The binder covers a patch of helix, strand and loop on a NUDIX hydrolase from Actinomycetes, where charged side chains mix with a few hydrophobic ones. It is an 88-residue minibinder that faces this surface with two helices. All structures and outcomes here are computed, not measured.

Target sequence: MRIVRAAAAVVVGADGRLLLIRRGTDPQRGRWSVPGGRVEPGETVAEAAVREAFEETGARVRAERELGVVRVPGGPGVVYEVHDVAAAYLGGTLRPGDDADEVRWVAPQELSALPTTDGLLEHLARFGIPVR

Starting binder: LEEQHKKLHKLSEDLYEEIKKIPKKPTKKERAYKLNLMKIIDVINKLLMQTEKFDKEDLELLRKHVKEAKKVQPSKVADKVEEFLEEQ

The predicted pose of the binder on its target:
Amino acid sequence: MRIVRAAAAVVVGADGRLLLIRRGTDPQRGRWSVPGGRVEPGETVAEAAVREAFEETGARVRAERELGVVRVPGGPGVVYEVHDVAAAYLGGTLRPGDDADEVRWVAPQELSALPTTDGLLEHLARFGIPVR
Amino acid sequence: LEEQHKKLHKLSEDLYEEIKKIPKKPTKKERAYKLNLMKIIDVINKLLMQTEKFDKEDLELLRKHVKEAKKVQPSKVADKVEEFLEEQ
């Protein structure tokens, strides 16, 4: 079994909304999640979260703290170890990156109405992120 | 640190503009350059949270990332960050 390190940026705006992307690729294409991707060689988890937020959404962010780790199946013999990083929004023009169909600020109250990736709301709540 | 923060904001903008010039399907060298520029930005954002004096460890980390970026390729934006560091 192979473990692949990934980082995700949990970006909460000043009004409490979450920065989400709609996945444009499998797995879970069409579902909403936080921006994220694989940690590159020589990169810390925090650095990867900041880079992925910029690449996938155009958002410029500052990493604040690690929230926790989620393990997600990545296919036969592969598990993604996803490190969620709380990050502050600093600005930037939002637009979807190559692997996302859409970028949105989503209010916590709106999250239950969106098709989110498996387990997203549960683990964000566990990490203390308002999801309702 | 007001004047230094203004310079750091401008450097951050220059760094992002440089990153945007890198192709979406970069070569290994271009990807390494991009990653080093992103690390420089990360440290700049930490320095921008510092109001009375800059943390020496953060300044040294910034110097390290500038050096690593310049090892990948000549970089006018990394040179500008280095000039800022020489003033500190």

Each mutant is built on the incumbent, the best design so far, and every mutation is in the binder.

Q: Ile19, in helix 1, only grazes target Phe54. May I ask whether p.Ile19Met is bad news for predicted binding?

A: Yes, very bad news. Met19 rests against Phe54, while binder Lys34 stops packing against target Glu55 and binder Leu35 shifts from target Glu40 to Glu43. The longer side chain may nudge helix 2 out of place.

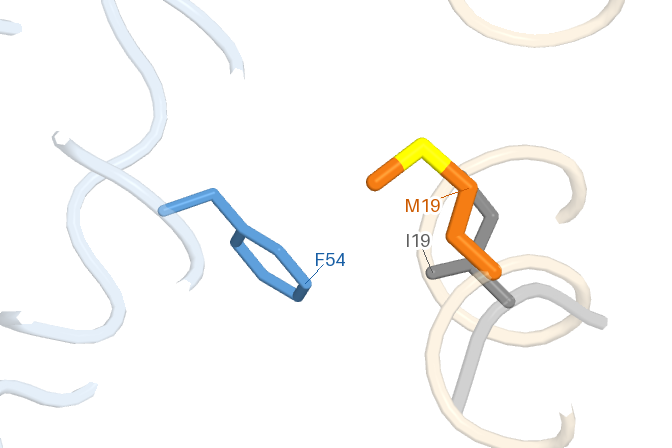
p.Ile19Met beside target Phe54, with the old side chain gray, the new one orange and the target's residues blue. Dashes in these pictures mark polar contacts in a single prediction; the text counts only contacts that most of the models share.

Q: Lys39, in helix 2, hydrogen-bonds to the backbone of target Gly42 and lies against Glu47. Say we introduce p.Lys39Leu. Gain, loss, or no real change?

A: A large predicted loss. The binder cannot be placed reliably. Leucine's side chain forms no hydrogen bonds, so it probably suits this polar spot poorly.

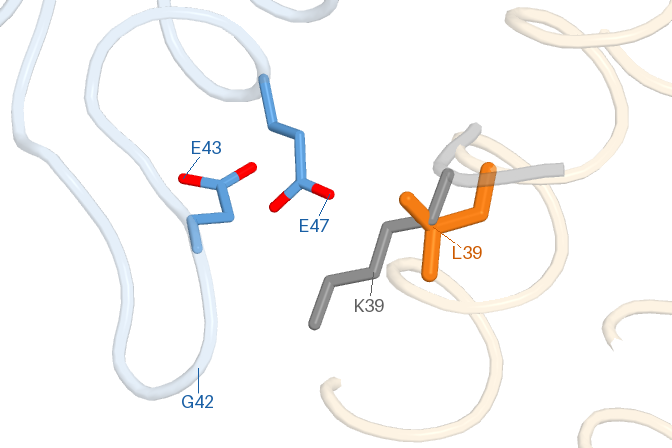
p.Lys39Leu with target Gly42, Glu43 and Glu47.

Q: Glu13, in helix 1, forms a salt bridge with target Arg60. What's the verdict on p.Glu13Asp?

A: Favourable: predicted binding improves, and this mutant becomes the incumbent. Asp13 keeps the same bridge, so the contacts do not explain the gain. A shorter acid may lose less freedom on pairing.

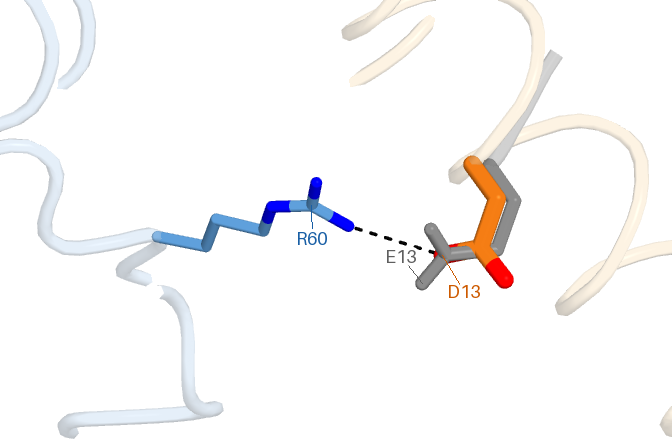
p.Glu13Asp beside target Arg60.

Q: Lys20, in helix 1, touches target Phe54 and sits near the like charge of Arg60. Evaluate p.Lys20Arg: better binder, worse binder, or equivalent?

A: Worse binder, as modelled. Arg20 still touches Phe54 but now approaches target Arg95, where its bulkier positive group may be unwelcome.

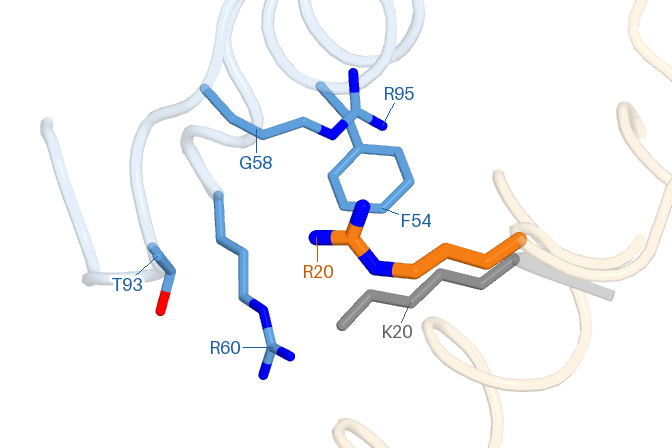
p.Lys20Arg among target residues including Phe54, Arg60 and Arg95.

Q: Tyr16, in helix 1, lies against target Phe54 and Arg60. Binder Lys24, in a loop, and Arg31, in helix 2, pair with target Asp98 and Glu40, respectively. Does p.Tyr16Gln + p.Lys24Arg + p.Arg31Asn show enhanced predicted affinity over the incumbent?

A: No, greatly diminished. No dependable binding mode emerges. Losing the aromatic ring is a plausible cause, but this mutant cannot separate the three changes.

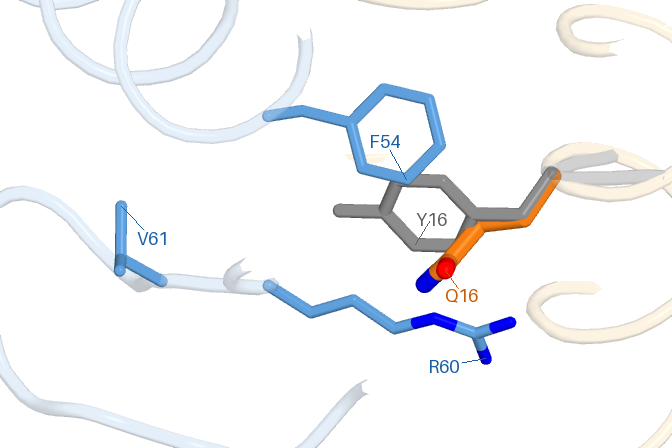
p.Tyr16Gln overlaid on the incumbent's pose, with target Phe54, Arg60 and Val61.

Q: Met38, in helix 2, contacts target Val50 and Arg51. If you don't mind my asking, is p.Met38Phe bad news?

A: No, it's good news for predicted binding, and Phe38 joins Asp13 in the incumbent. The ring meets target Arg51 and Phe54, while binder Asn45 loses touch with target Leu90. An aromatic face probably suits those two flat side chains better than methionine does.

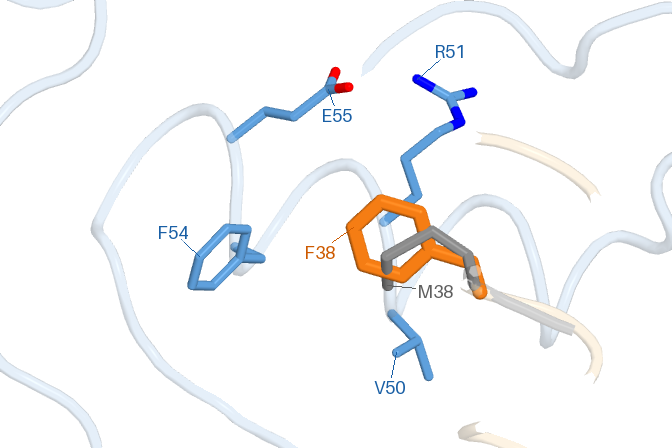
p.Met38Phe with target Val50, Arg51, Phe54 and Glu55.

Q: Asp13 pairs with target Arg60, which binder Glu17 in helix 1 just brushes, and Phe38 contacts target Arg51 and Phe54. Say we introduce p.Asp13Glu + p.Glu17Leu + p.Phe38Met. Gain, loss, or no real change?

A: A large predicted loss, with the binder's position left uncertain. Undoing both earlier gains likely contributes, and the share due to Leu17 is unknown.

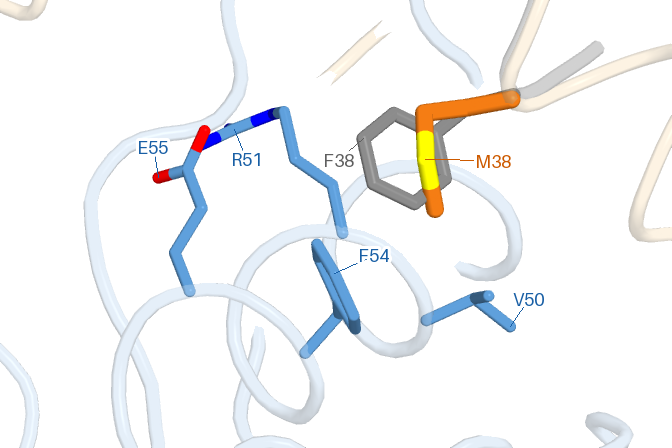
p.Phe38Met with target Val50, Arg51, Phe54 and Glu55.

Q: Lys24 makes a salt bridge to target Asp98. What's the verdict on p.Lys24Phe?

A: Neutral. Predicted binding is about the same, and the incumbent stays. Phe24 leans on Asp98 without pairing charges, which suggests that this bridge is dispensable.

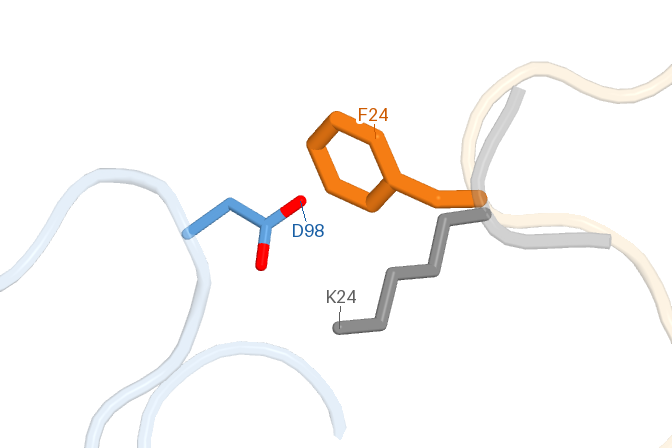
p.Lys24Phe beside target Asp98.

Q: Tyr16 spans target Phe54 and Arg60. Evaluate p.Tyr16Gln alone: better binder, worse binder, or equivalent?

A: A far worse binder, by prediction, with no trustworthy placement. Glutamine probably cannot replace the broad ring against these neighbours. This mutation could be enough to explain the loss in the earlier triple mutant that contains it.

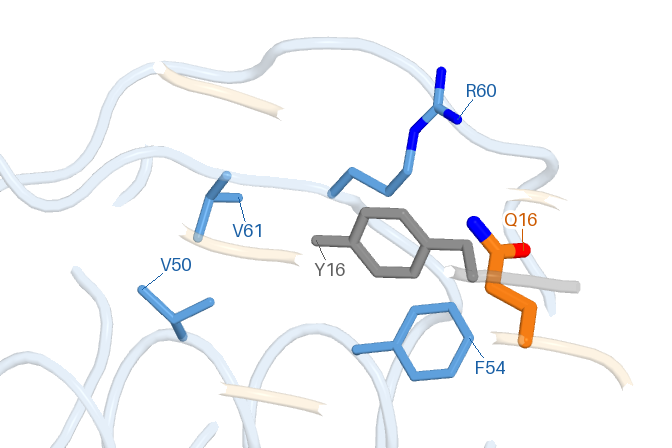
p.Tyr16Gln with target Val50, Phe54, Arg60 and Val61.

Q: Leu1, at the binder's amino terminus, has no lasting contact with the target. Does p.Leu1Met enhance predicted affinity over the incumbent?

A: No, it is comparable. Met1 finds no steady partner either, as expected away from the interface.

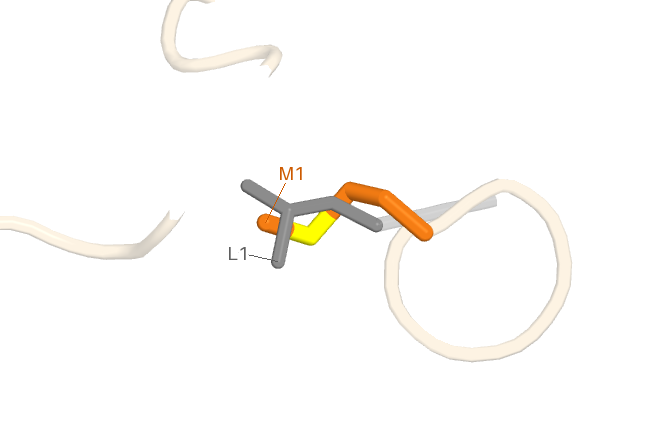
p.Leu1Met, with no target residue near enough to draw.

Q: In the incumbent, Lys39 bonds to the backbone of target Gly42 and both touches and forms a salt bridge with Glu47. May I ask whether p.Lys39Ser is bad news for predicted binding?

A: No, neither good nor bad. Ser39 hydrogen-bonds to target Glu47, binder Asp42 settles against that same residue, and binder Asn45 bonds to the backbone of target Val61. Set beside leucine, tried on an earlier incumbent, this suggests that hydrogen bonding matters more here than charge.

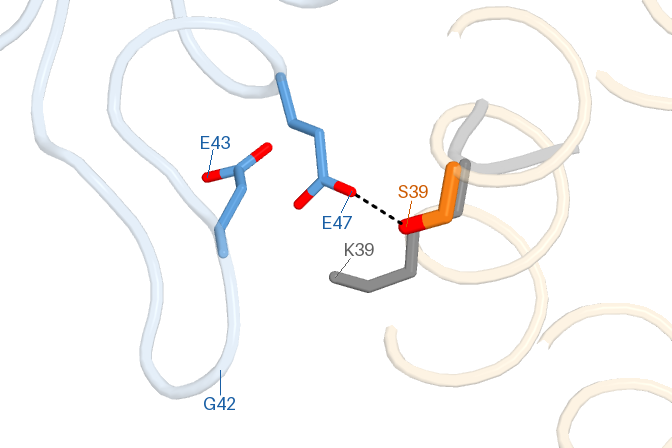
p.Lys39Ser with target Gly42, Glu43 and Glu47.

Q: Lys24 pairs with target Asp98, Lys39 holds target Gly42 and Glu47, and Asn45, in helix 2, touches target Arg62. Say we introduce p.Lys24Ala + p.Lys39Arg + p.Asn45Asp. Gain, loss, or no real change?

A: No real change is predicted. Ala24 scarcely reaches Asp98, Asp45 skims target Arg62 and Leu90, and Arg39 keeps lysine's contacts. New packing by binder Arg31 and Lys34 on target Glu40 and Arg51 may offset what is lost.

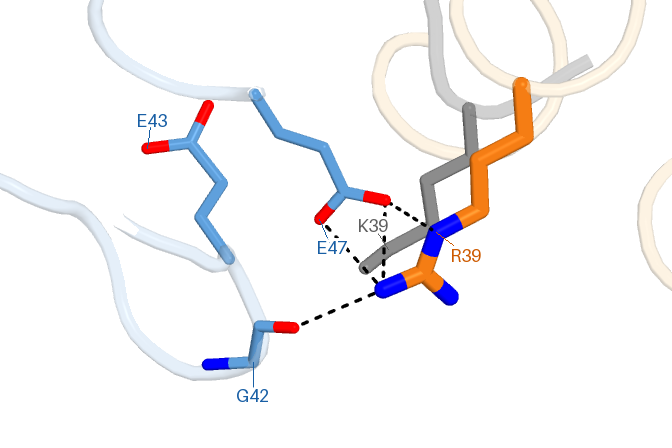
p.Lys39Arg with target Gly42, Glu43 and Glu47.

Q: Glu17 makes only glancing contact with target Arg60. What's the verdict on p.Glu17Ala?

A: Neutral. Computed binding is essentially unchanged. Ala17 has no stable target contact, and the acid likely adds little because binder Asp13 already pairs with Arg60.

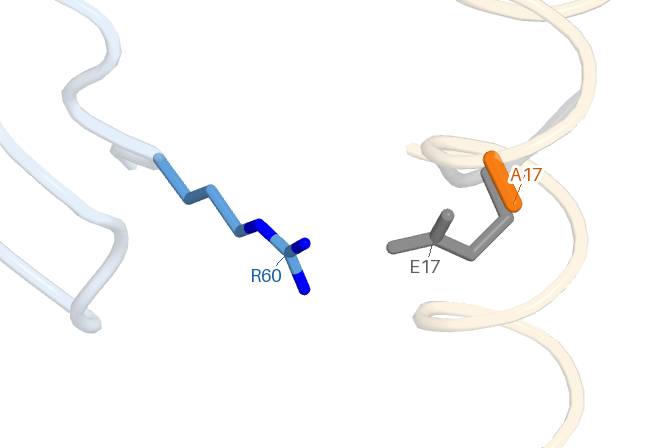
p.Glu17Ala near target Arg60.

Q: Lys20 rests on target Phe54, close to the positive Arg60. Evaluate p.Lys20Gln: better binder, worse binder, or equivalent?

A: Equivalent, as modelled. Gln20 keeps the Phe54 contact and removes the like charge, so that repulsion seems to cost little.

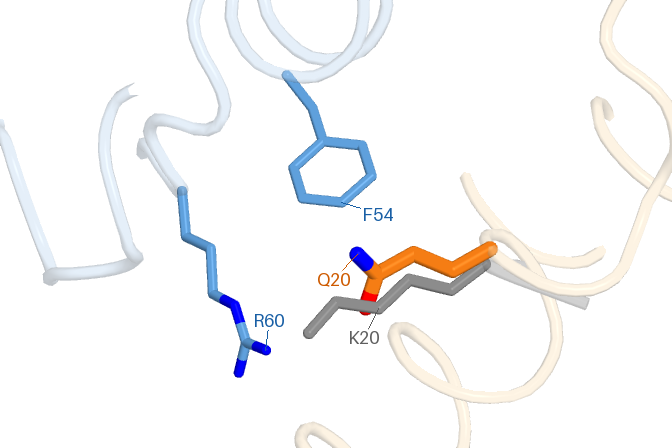
p.Lys20Gln with target Phe54 and Arg60.

Q: Ile19 now sits against target Phe54, Lys24 pairs with target Asp98, and Lys39 engages target Gly42 and Glu47. Does p.Ile19Val + p.Lys24Ser + p.Lys39Arg show enhanced predicted affinity over the incumbent?

A: No, comparable. Val19 still reaches Phe54, Ser24 hydrogen-bonds to Asp98, and Arg39 preserves lysine's interactions. Contacts around target Glu40 reshuffle, but each mutated position keeps its partners, which may explain the tie.

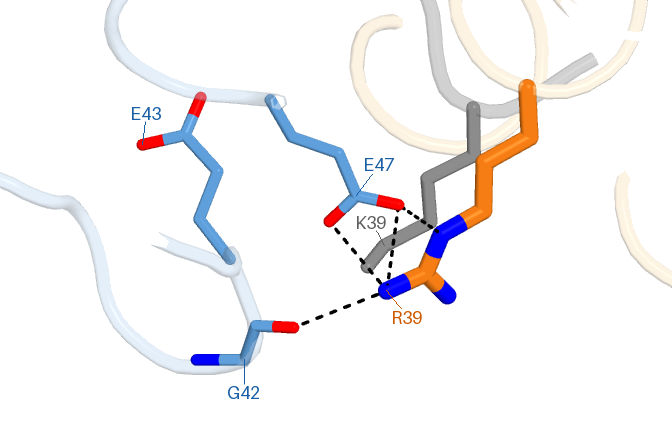
p.Lys39Arg beside target Gly42, Glu43 and Glu47.

Q: Ile19 touches target Phe54, Phe38 meets target Arg51 and Phe54, and Asn45 lies against target Arg62. Might I ask whether p.Ile19Val + p.Phe38Gln + p.Asn45Glu is bad news for predicted binding?

A: Yes, very bad news. The complex has no well-defined arrangement. Since Val19 is tolerated in the previous mutant, suspicion falls on the lost ring at 38 or the longer acid at 45, though neither is isolated.

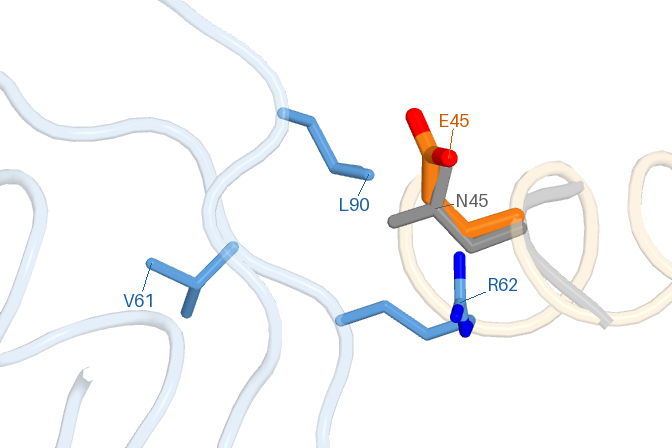
p.Asn45Glu overlaid on the incumbent's pose, with target Val61, Arg62 and Leu90.

Q: Lys20 touches target Phe54 near Arg60, and Arg31 pairs with target Glu40. Asp42, in helix 2, contacts target Val50 near the like charge of Glu47. Say we introduce p.Lys20Glu + p.Arg31Asn + p.Asp42Val. Gain, loss, or no real change?

A: A predicted gain, and all three enter the incumbent. Glu20 stays on Phe54, Asn31 hardly reaches Glu40, and Val42 nestles against Glu47 and Val50. Binder Phe38 also picks up target Val50, and binder Asn45 bonds to the backbone of target Val61. Removing like charges and improving nonpolar packing may outweigh the lost bridge, but no single mutation can take the credit.

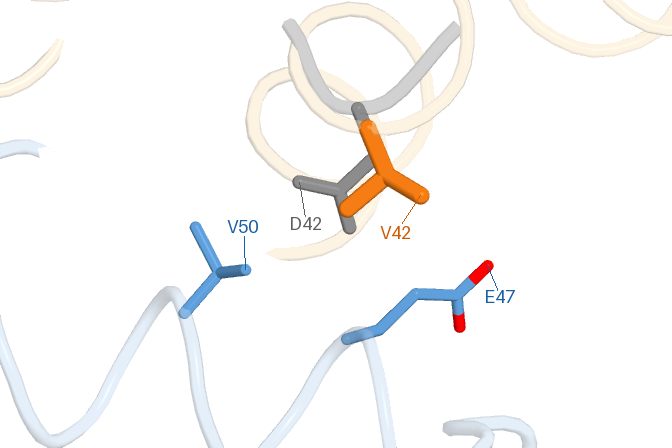
p.Asp42Val with target Glu47 and Val50.

Q: Phe38 covers target Val50, Arg51 and Phe54, Lys39 holds target Gly42 and Glu47, and Asn45 engages target Val61 and Arg62. What's the verdict on p.Phe38Arg + p.Lys39Tyr + p.Asn45Tyr?

A: Unfavourable, with much weaker predicted binding. New contacts cannot be assigned with confidence. Arg38 might repel target Arg51 and the tyrosines might crowd polar sites, but their effects cannot be separated.

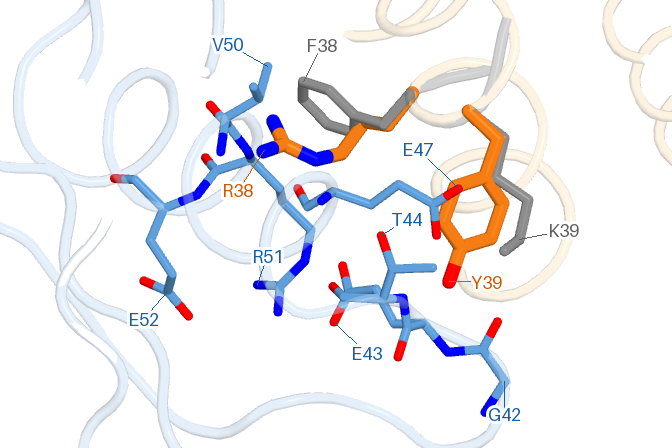
p.Phe38Arg + p.Lys39Tyr overlaid on the incumbent's pose, with target residues including Gly42, Glu47, Val50 and Arg51.

The best design overall carries p.Glu13Asp + p.Lys20Glu + p.Arg31Asn + p.Met38Phe + p.Asp42Val. It is predicted to bind far better than the start, with a confidently modelled interface.

Final binder: LEEQHKKLHKLSDDLYEEIEKIPKKPTKKENAYKLNLFKIIVVINKLLMQTEKFDKEDLELLRKHVKEAKKVQPSKVADKVEEFLEEQ

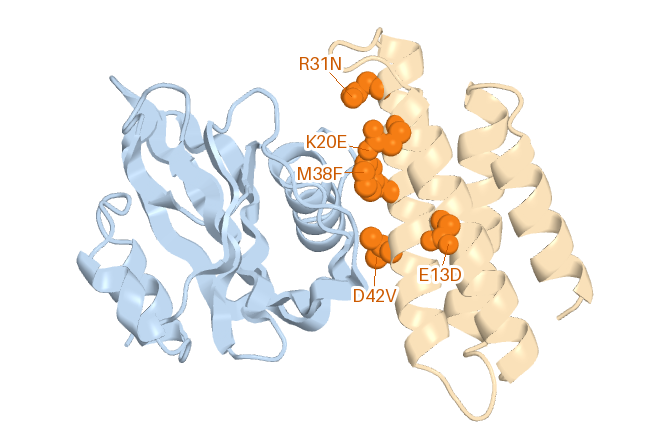
The final complex, with the target pale blue, the binder pale orange and side chains that differ from the start as orange spheres.

Against this target, the predictions favour aromatic rings at binder positions 16 and 38, gathered around target Phe54 with isoleucine or valine at 19. They prefer aspartate at 13 for target Arg60, and a hydrogen-bonding residue at 39, such as lysine or serine, for target Glu47. Binder Glu20, Asn31 and Val42 are favoured as a set, while Asn45 and Met49 cover target Arg62. Binder positions 1, 17 and 24 appear more forgiving. The predictions argue against methionine at 19, arginine at 20, leucine at 39, and giving up either aromatic ring.